Engineer: A glutamate sits in a loop of our target, a Kazal-type serine protease inhibitor family protein from Hyphomicrobium, facing a 79-residue minibinder.

The target sequence is: MRAIARTKQSLWPAVALLLLATGPAAAQSGEGQACGGIDGPSCSVGFFCETEHAQCGEANPEGTCVLRTEACTRIYQPVCGCDGKTYANDCERIAAAARKDHDGECKS

The starting binder is: GVKEHRREGNKDIFYYEDGSILIIERLDDGYEAHIVMFNGEEFYAPYPASLSFEEVFRRAHEFVELRAPRIRRELRKQQ

Backbone model:
Amino acid sequence: MRAIARTKQSLWPAVALLLLATGPAAAQSGEGQACGGIDGPSCSVGFFCETEHAQCGEANPEGTCVLRTEACTRIYQPVCGCDGKTYANDCERIAAAARKDHDGECKS
Amino acid sequence: GVKEHRREGNKDIFYYEDGSILIIERLDDGYEAHIVMFNGEEFYAPYPASLSFEEVFRRAHEFVELRAPRIRRELRKQQ
């Protein structure tokens, strides 16, 4: 009497789903809170890490989270972004998530 | 809140009880929201065509609702 049943392989697909999904949420900073630096927090969705005090070439600059608005005035007070683009005003630069190089238009 | 909504061609115009106006224009490549707050301030926001009209409205409407109380506080300070 020899019954060899080797089939214990149940597929449990449901498991794959739930798990997991969510590793620990990355630490996220709200408006006015610190962001950036090596291993520093990112800003929450809808905020931009403003590093205005850092030079464009600085690696891992530290900053402060500011609201990344989608709506801006059309007042012309240009700023030059670290991306080499002239923005019509500071609001437009922030809306584009661009770091500031200096006030005024980009030269060249 | 929104008091009245009109549709005029490619534009949807929302009139607010406080006198603010939100205009959403459908363009070839997306949308443009033009916001006129009750104090005369004007704002413009572009949106990509990948968004639904409902999502564009939700974002632009949120701006109006959040900006209004800030304007009222500023007006009280100028008295």
């Amino acid at each position: 009497m020899r019954a060899i049943a080797r089939t214990k392989q149940s597929l449990w697909p449901a498991v794959a789903l739930l798990l997991l999904a969510t590793g620990p949420a990355a630490a996220q900073s709200g408006e006015g809170q610190a962001c950036g630096g090596i291993d520093g927090p990112s800003c929450s969705v809808g905020f931009f890490c403003e590093t205005e005090h850092a030079q464009c070439g600085e690696a891992n600059p530290e900053g402060t989270c500011v609201l990344r608005t989608e709506a801006c005035t059309r007042i012309y007070q240009p700023v030059c972004g670290c991306d080499g683009k002239t923005y019509a005003n500071d609001c437009e630069r922030i809306a584009a998530a661009a770091r500031k190089d200096h006030d005024g238009e980009c030269k060249s | 809140g929104v008091k009245e909504h009109r549709r005029e061609g490619n534009k949807d115009i929302f009139y607010y009880e406080d006198g603010s106006i939100l205009i959403i224009e459908r363009l070839d490549d997306g949308y443009e929201a033009h916001i006129v707050m009750f104090n005369g301030e004007e704002f413009y926001a572009p949106y990509p065509a990948s968004l639904s009209f409902e999502e564009v409205f939700r974002r632009a409407h949120e701006f109006v609702e959040l900006r209004a109380p800030r304007i009222r506080r500023e007006l009280r300070k100028q008295q």

Analyst: That is target E70, which meets binder Y47 and R59. All structures and binding outcomes here are computed rather than measured. Each mutant is compared with the parent sequence, meaning the best design so far.

Engineer: How does the F43W, F63R mutant stack up against the parent sequence?

Analyst: Far behind it in predicted binding. In the parent, binder F43 on strand 5 rests against target A71, C72 and T73, while F63 on the helix covers A71. The mutant has no reliable placement. A bulkier ring and a new charge may fit poorly around that small alanine.

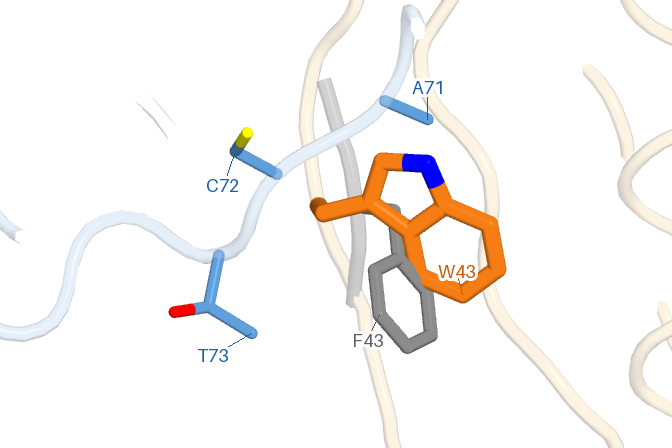
F43W on the parent's pose, with the old side chain gray, the new one orange and target A71, C72 and T73 blue. Here and below, any dashes link polar atoms that lie close in one sampled model; the discussion ignores those that don't recur across predictions.

Engineer: I'm deciding whether to order E32V, Y44F, R59G. Does it bind better or worse?

Analyst: Much worse, by prediction, with no dependable pose. Binder E32 and R59 form salt bridges with target R74 and E70 respectively, and losing both plausibly hurts. Phenylalanine could still make binder Y44's backbone hydrogen bond to target C72, but its effect isn't isolated.

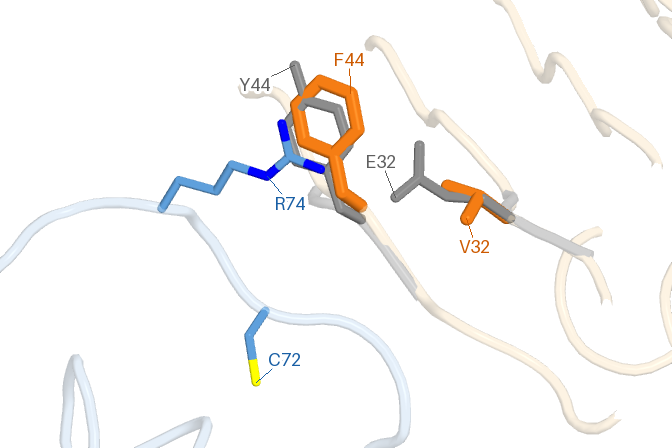
Y44F and E32V on the parent's pose, beside target C72 and R74.

Engineer: Does L27M, F43Y, A45P outperform the parent sequence?

Analyst: No, it is predicted to underperform badly, and its position is uncertain. Binder L27 lies in a loop without steady target contact, whereas F43 and A45 line the interface, A45 against target E70 and A71. Proline lacks a backbone NH and may distort strand 5, though the other substitutions could contribute.

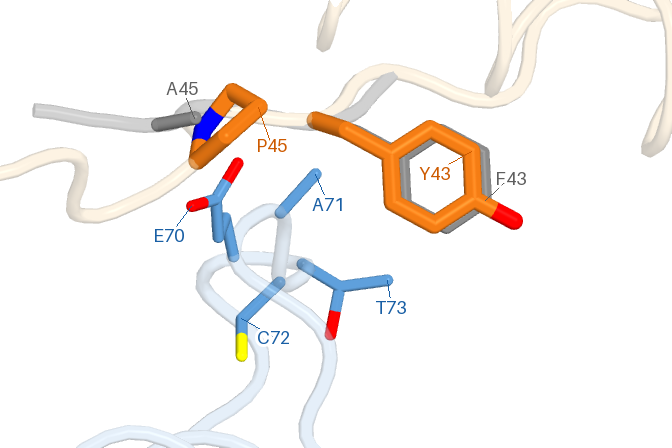
F43Y and A45P on the parent's pose, beside target E70 through T73.

Engineer: What do I23T, A45T and F63S do to the strength of the complex?

Analyst: They weaken it greatly in the prediction, leaving no clear pose. Binder A45 and F63 both touch target A71, so more polar replacements may spoil that packing. Binder I23, on strand 3, has no lasting target contact.

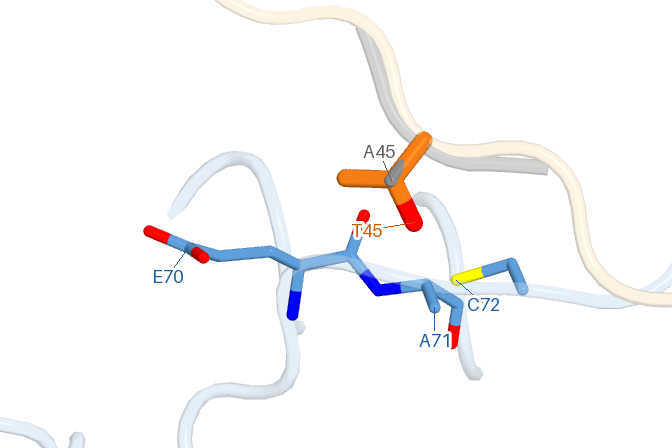
A45T on the parent's pose, beside target E70, A71 and C72.

Engineer: Would E62R, F63D and R67L make the binder better?

Analyst: Probably, yes. The predicted gain is large, and this becomes the parent sequence. All three sit on the helix. Where binder F63 leaned on target A71, D63 lies against T69 and E70 and hydrogen bonds to the backbone of E70 and A71. A carboxylate suits backbone NH groups, which may outweigh the nearby negative charge of E70.

Binder L67 reaches target T69, where the arginine had no steady contact, and binder R62 just grazes target V45 and G46. Binder L66 and R70 also settle against target L67, and binder R59 takes over from Y47 in packing against target E70. No one substitution can be given the credit.

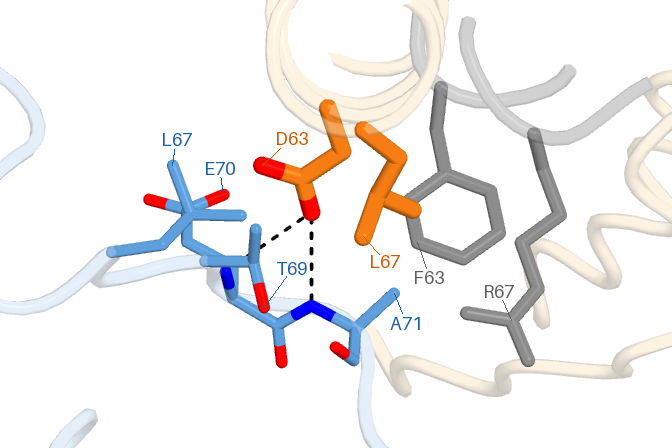
F63D and R67L with target L67, T69, E70 and A71.

Engineer: Does F43V, A45R retain, exceed or fall short of the parent's binding?

Analyst: It falls far short in the prediction, with no trustworthy placement. Valine probably covers less of target A71, C72 and T73 than binder F43 does, and arginine may be hard to accommodate where binder A45 meets A71.

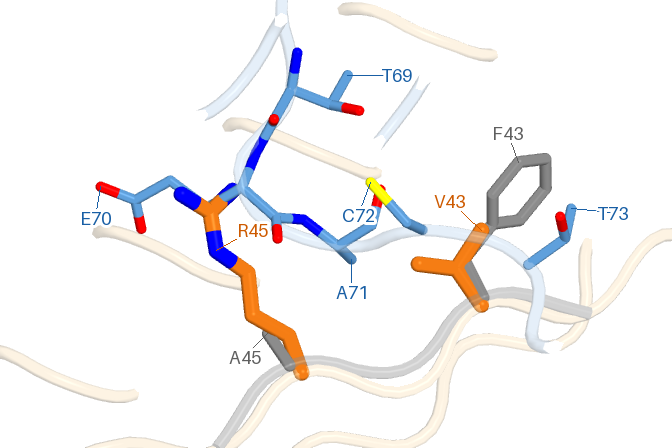
F43V and A45R on the parent's pose, beside target T69 through T73.

Engineer: How does F43R, A45F compare with the parent sequence?

Analyst: Behind it in predicted binding. Binder R43 hydrogen bonds to target T69 and the A71 backbone and still touches A71 and C72, but gives up T73. Binder F45 extends onto target E70, while R59 stops packing there, and binder L67 gains target L67. The new contacts apparently don't repay the lost ones.

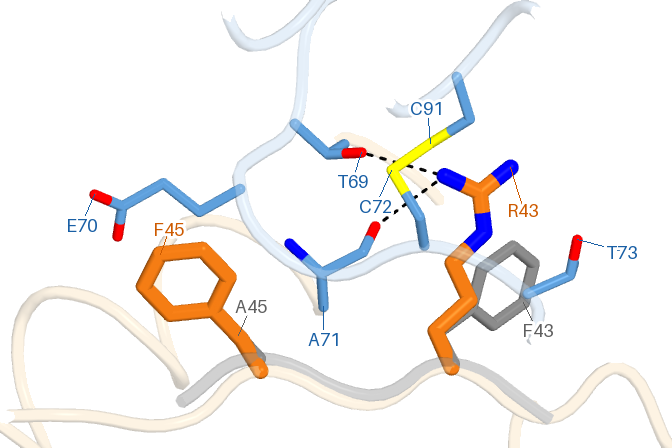
F43R and A45F with target T69 through T73 and C91.

Engineer: If I order E42V, Y44I, R59M, should I expect better or worse binding?

Analyst: Expect much worse; no convincing pose emerges. Binder E42 only brushes target C72 and T73, but binder Y44 lies against target R74, and R59 pairs with target E70. Methionine cannot make that salt bridge, a plausible cost alongside the lost ring.

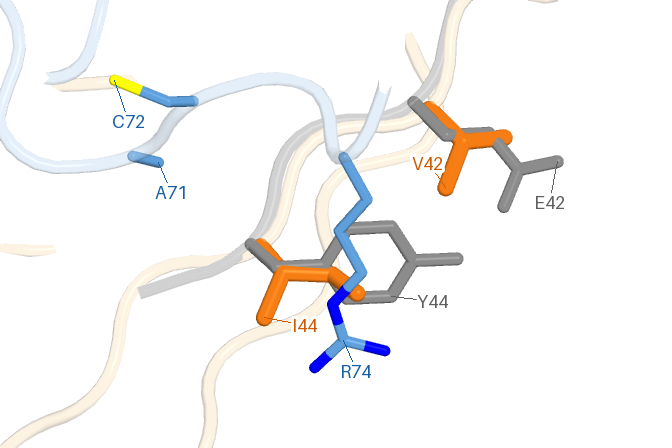
Y44I and E42V on the parent's pose, beside target A71, C72 and R74.

Engineer: Does I35F, L66V, L67A beat the parent sequence?

Analyst: No, its predicted binding is far poorer and its placement unresolved. Binder L66 covers target G46 and L67, and binder L67 covers target T69, so shorter side chains may not reach. Binder I35 scarcely meets target A71, and a ring there could add crowding.

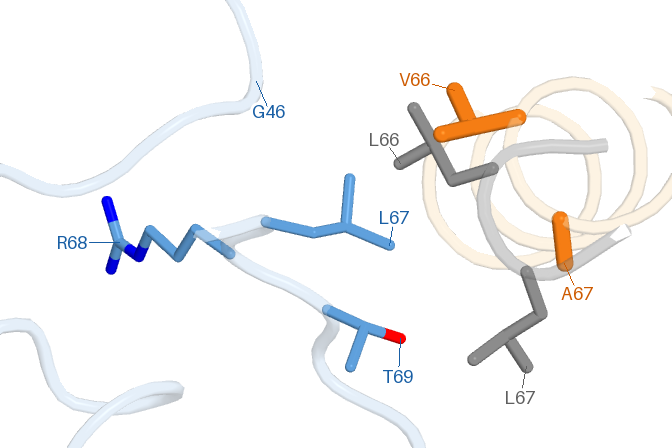
L66V and L67A with target G46, L67, R68 and T69.

Engineer: What do F43Y and R70H do to the strength of the complex?

Analyst: They strengthen it in the prediction, and both carry forward into the parent sequence. Binder Y43 keeps the ring contacts with target A71, C72 and T73. On the helix, binder H70 trades arginine's salt bridge with target E31 for a hydrogen bond and packing, while staying against target L67. That may be a snugger fit, though either substitution could be responsible.

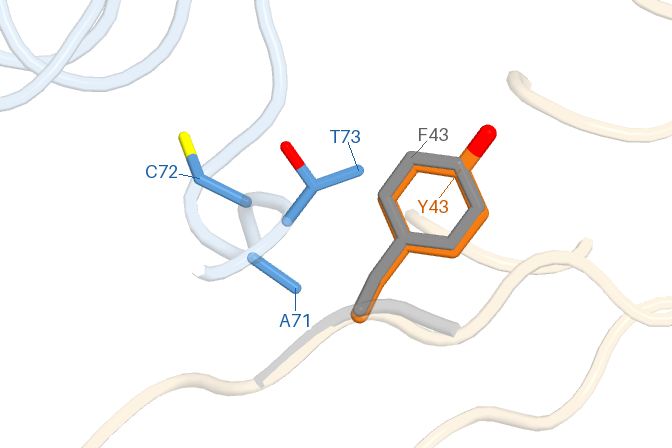
F43Y with target A71, C72 and T73.

Engineer: Would Y47N, H70K and R73N improve the binder?

Analyst: Probably not; it is predicted to be far worse. Binder N47 loses tyrosine's hydrogen bond to target E70, and binder N73 loses arginine's packing and salt bridge with target E31. Binder K70 forms its own salt bridge with E31, apparently too little to compensate.

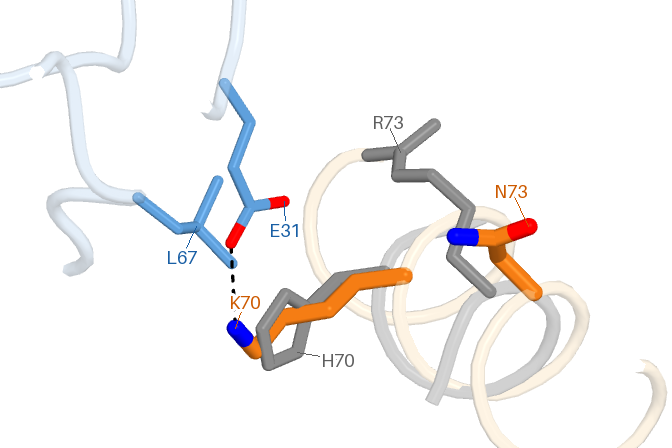
H70K and R73N with target E31 and L67.

Engineer: Determine whether A33L, H70E, K77R retains, exceeds or falls short of the parent's binding.

Analyst: It falls far short, as modelled. Binder E70 still touches target E31 and L67, but replaces the hydrogen bond to E31 with a like charge, so repulsion is a likely cause. Binder L33 newly skims target A71, and binder position 77 has no steady contact either way.

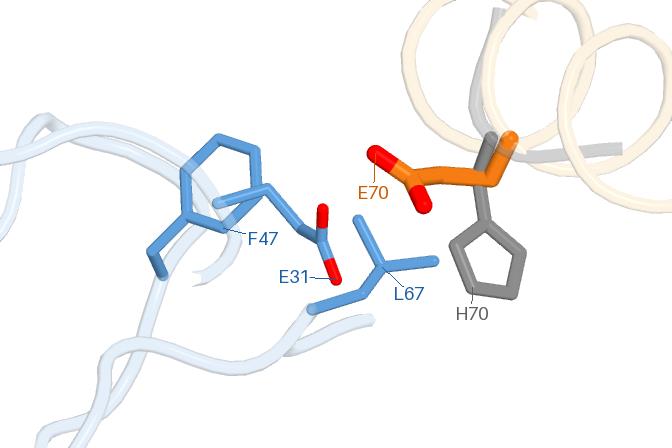
H70E with target E31, F47 and L67.

Engineer: Where does D63Y, R73H stand against the parent sequence?

Analyst: Far behind it in predicted binding, without a reliable pose. Tyrosine is probably too large to reproduce binder D63's hydrogen bonds to the target backbone at E70 and A71. Histidine, shorter and mostly neutral, is also an unlikely substitute for binder R73's salt bridge with target E31.

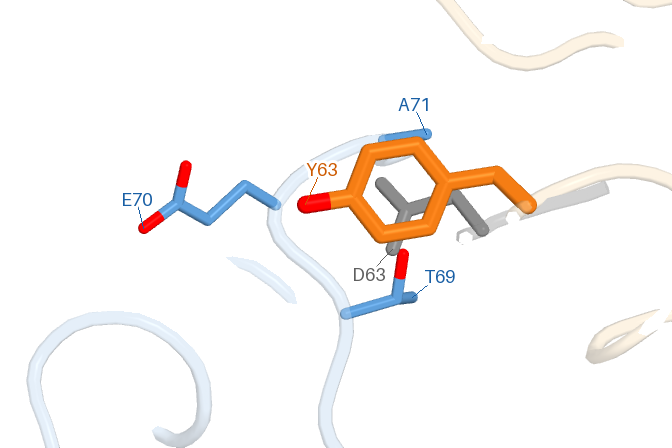
D63Y with target T69, E70 and A71.

Engineer: I'm considering ordering I21T, H70R. Better or worse?

Analyst: Worse; predicted binding drops. Binder R70 keeps target L67 but loses histidine's contacts with target E31. That fits a preference for histidine, although I21T on strand 3, with no steady target contact, could affect the binder's fold.

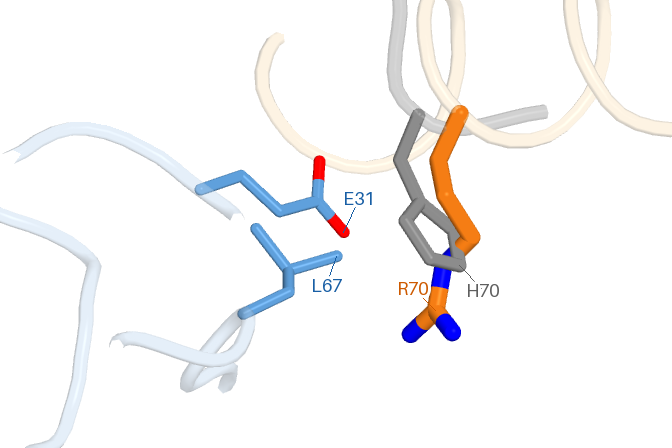
H70R with target E31 and L67.

Engineer: Does Y47Q, H70K outperform the parent sequence?

Analyst: No, it is predicted to underperform. Binder Q47 preserves the hydrogen bond to target E70, while binder K70 here touches target L67 but lets go of E31. The drop is smaller than with Y47N, H70K, R73N, suggesting value in that hydrogen bond, in binder R73, or in both.

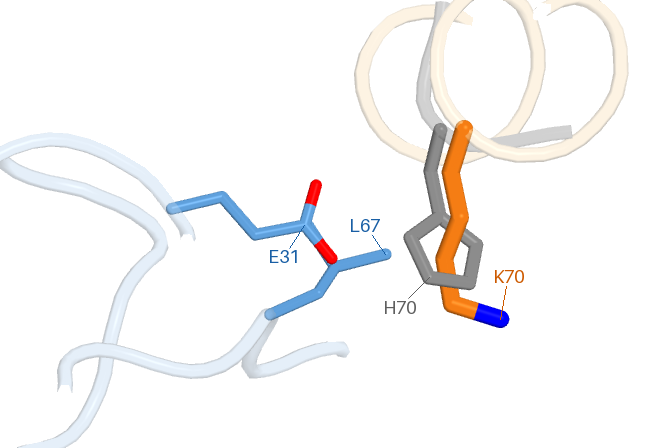
H70K with target E31 and L67.

Engineer: How do Y44E, R62K and H70Y affect the strength of the complex?

Analyst: They weaken it, as modelled. Binder E44 keeps the backbone bond to target C72 and the packing with R74, and adds a salt bridge to R74. Binder K62 remains marginal, near target V45. Binder Y70 touches target L67 but loses E31, which may outweigh the new bridge.

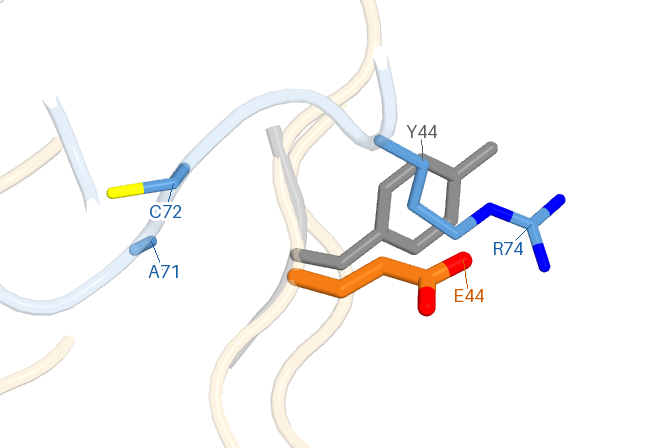
Y44E with target A71, C72 and R74.

Engineer: Would Y44R, D63S and L66G make a better binder?

Analyst: Probably not; the prediction is far worse, with no settled pose. Binder R44 would put positive charge beside target R74, S63 removes the carboxylate that holds the target backbone, and G66 leaves no side chain for target G46 and L67. Any of these could contribute.

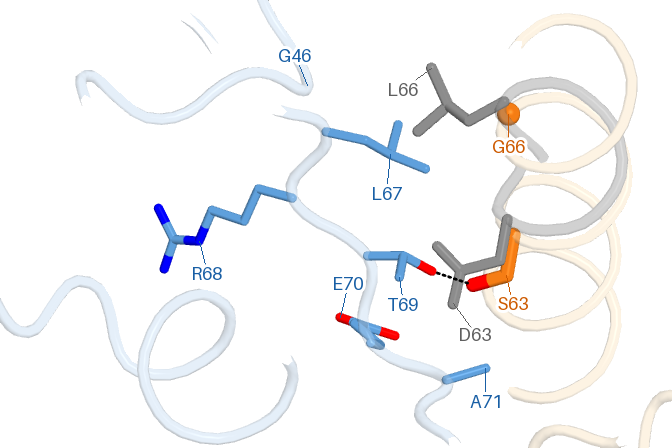
D63S and L66G with target G46 and L67 through A71.

Engineer: Does A45H, R59Y, H70W match, exceed or fall short of the parent sequence?

Analyst: It falls far short in predicted binding and cannot be placed with confidence. The binder gives up R59's charge pairing with target E70, while H45 may crowd target A71 and W70 may fit poorly against target E31 and L67.

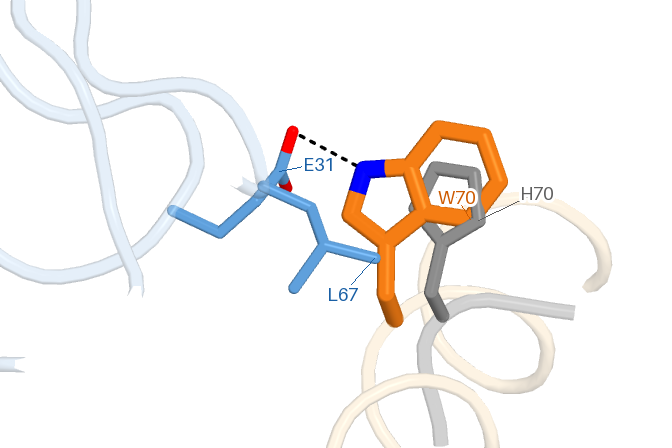
H70W with target E31 and L67.

Engineer: Which design ranks highest overall?

Analyst: The one carrying F43Y, E62R, F63D, R67L and R70H. It is predicted to bind far better than the start, with a confidently modelled interface.

Its sequence is: GVKEHRREGNKDIFYYEDGSILIIERLDDGYEAHIVMFNGEEYYAPYPASLSFEEVFRRAHRDVELLAPHIRRELRKQQ

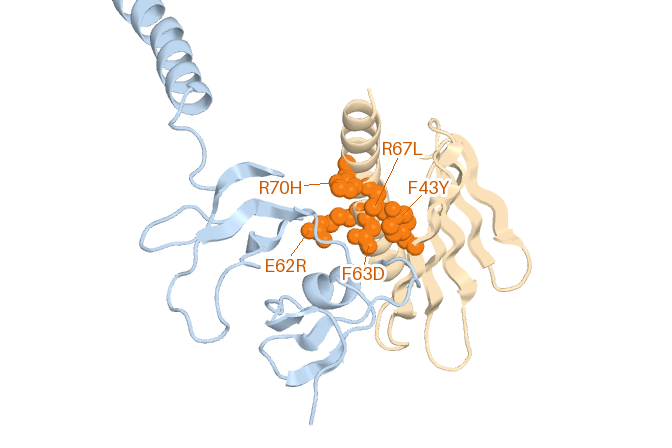
The whole final complex, with the target pale blue, the binder pale orange and side chains that differ from the start as orange spheres.

Engineer: What does this target want from a binder?

Analyst: The predictions favor holding target residues L67 to R74 with both a strand and a helix, though the substitutions come in groups, so individual preferences are inferences. On the binder's strands, they favor an aromatic ring at 43 over target A71 to T73, a backbone bond from 44 to target C72, a small alanine at 45, a hydrogen bond donor at 47 for target E70, and an acid at 32 for target R74.

On the helix, they favor arginines at 59 and 73 for target E70 and E31, aspartate at 63 for the target backbone, leucines at 66 and 67 over target G46, L67 and T69, and histidine at 70 against target E31 and L67. They disfavor mutants that put proline or bulk at binder 45, shorten those leucines, replace D63, remove the salt bridges from 59 or 73, or place an acid at binder 70 beside target E31.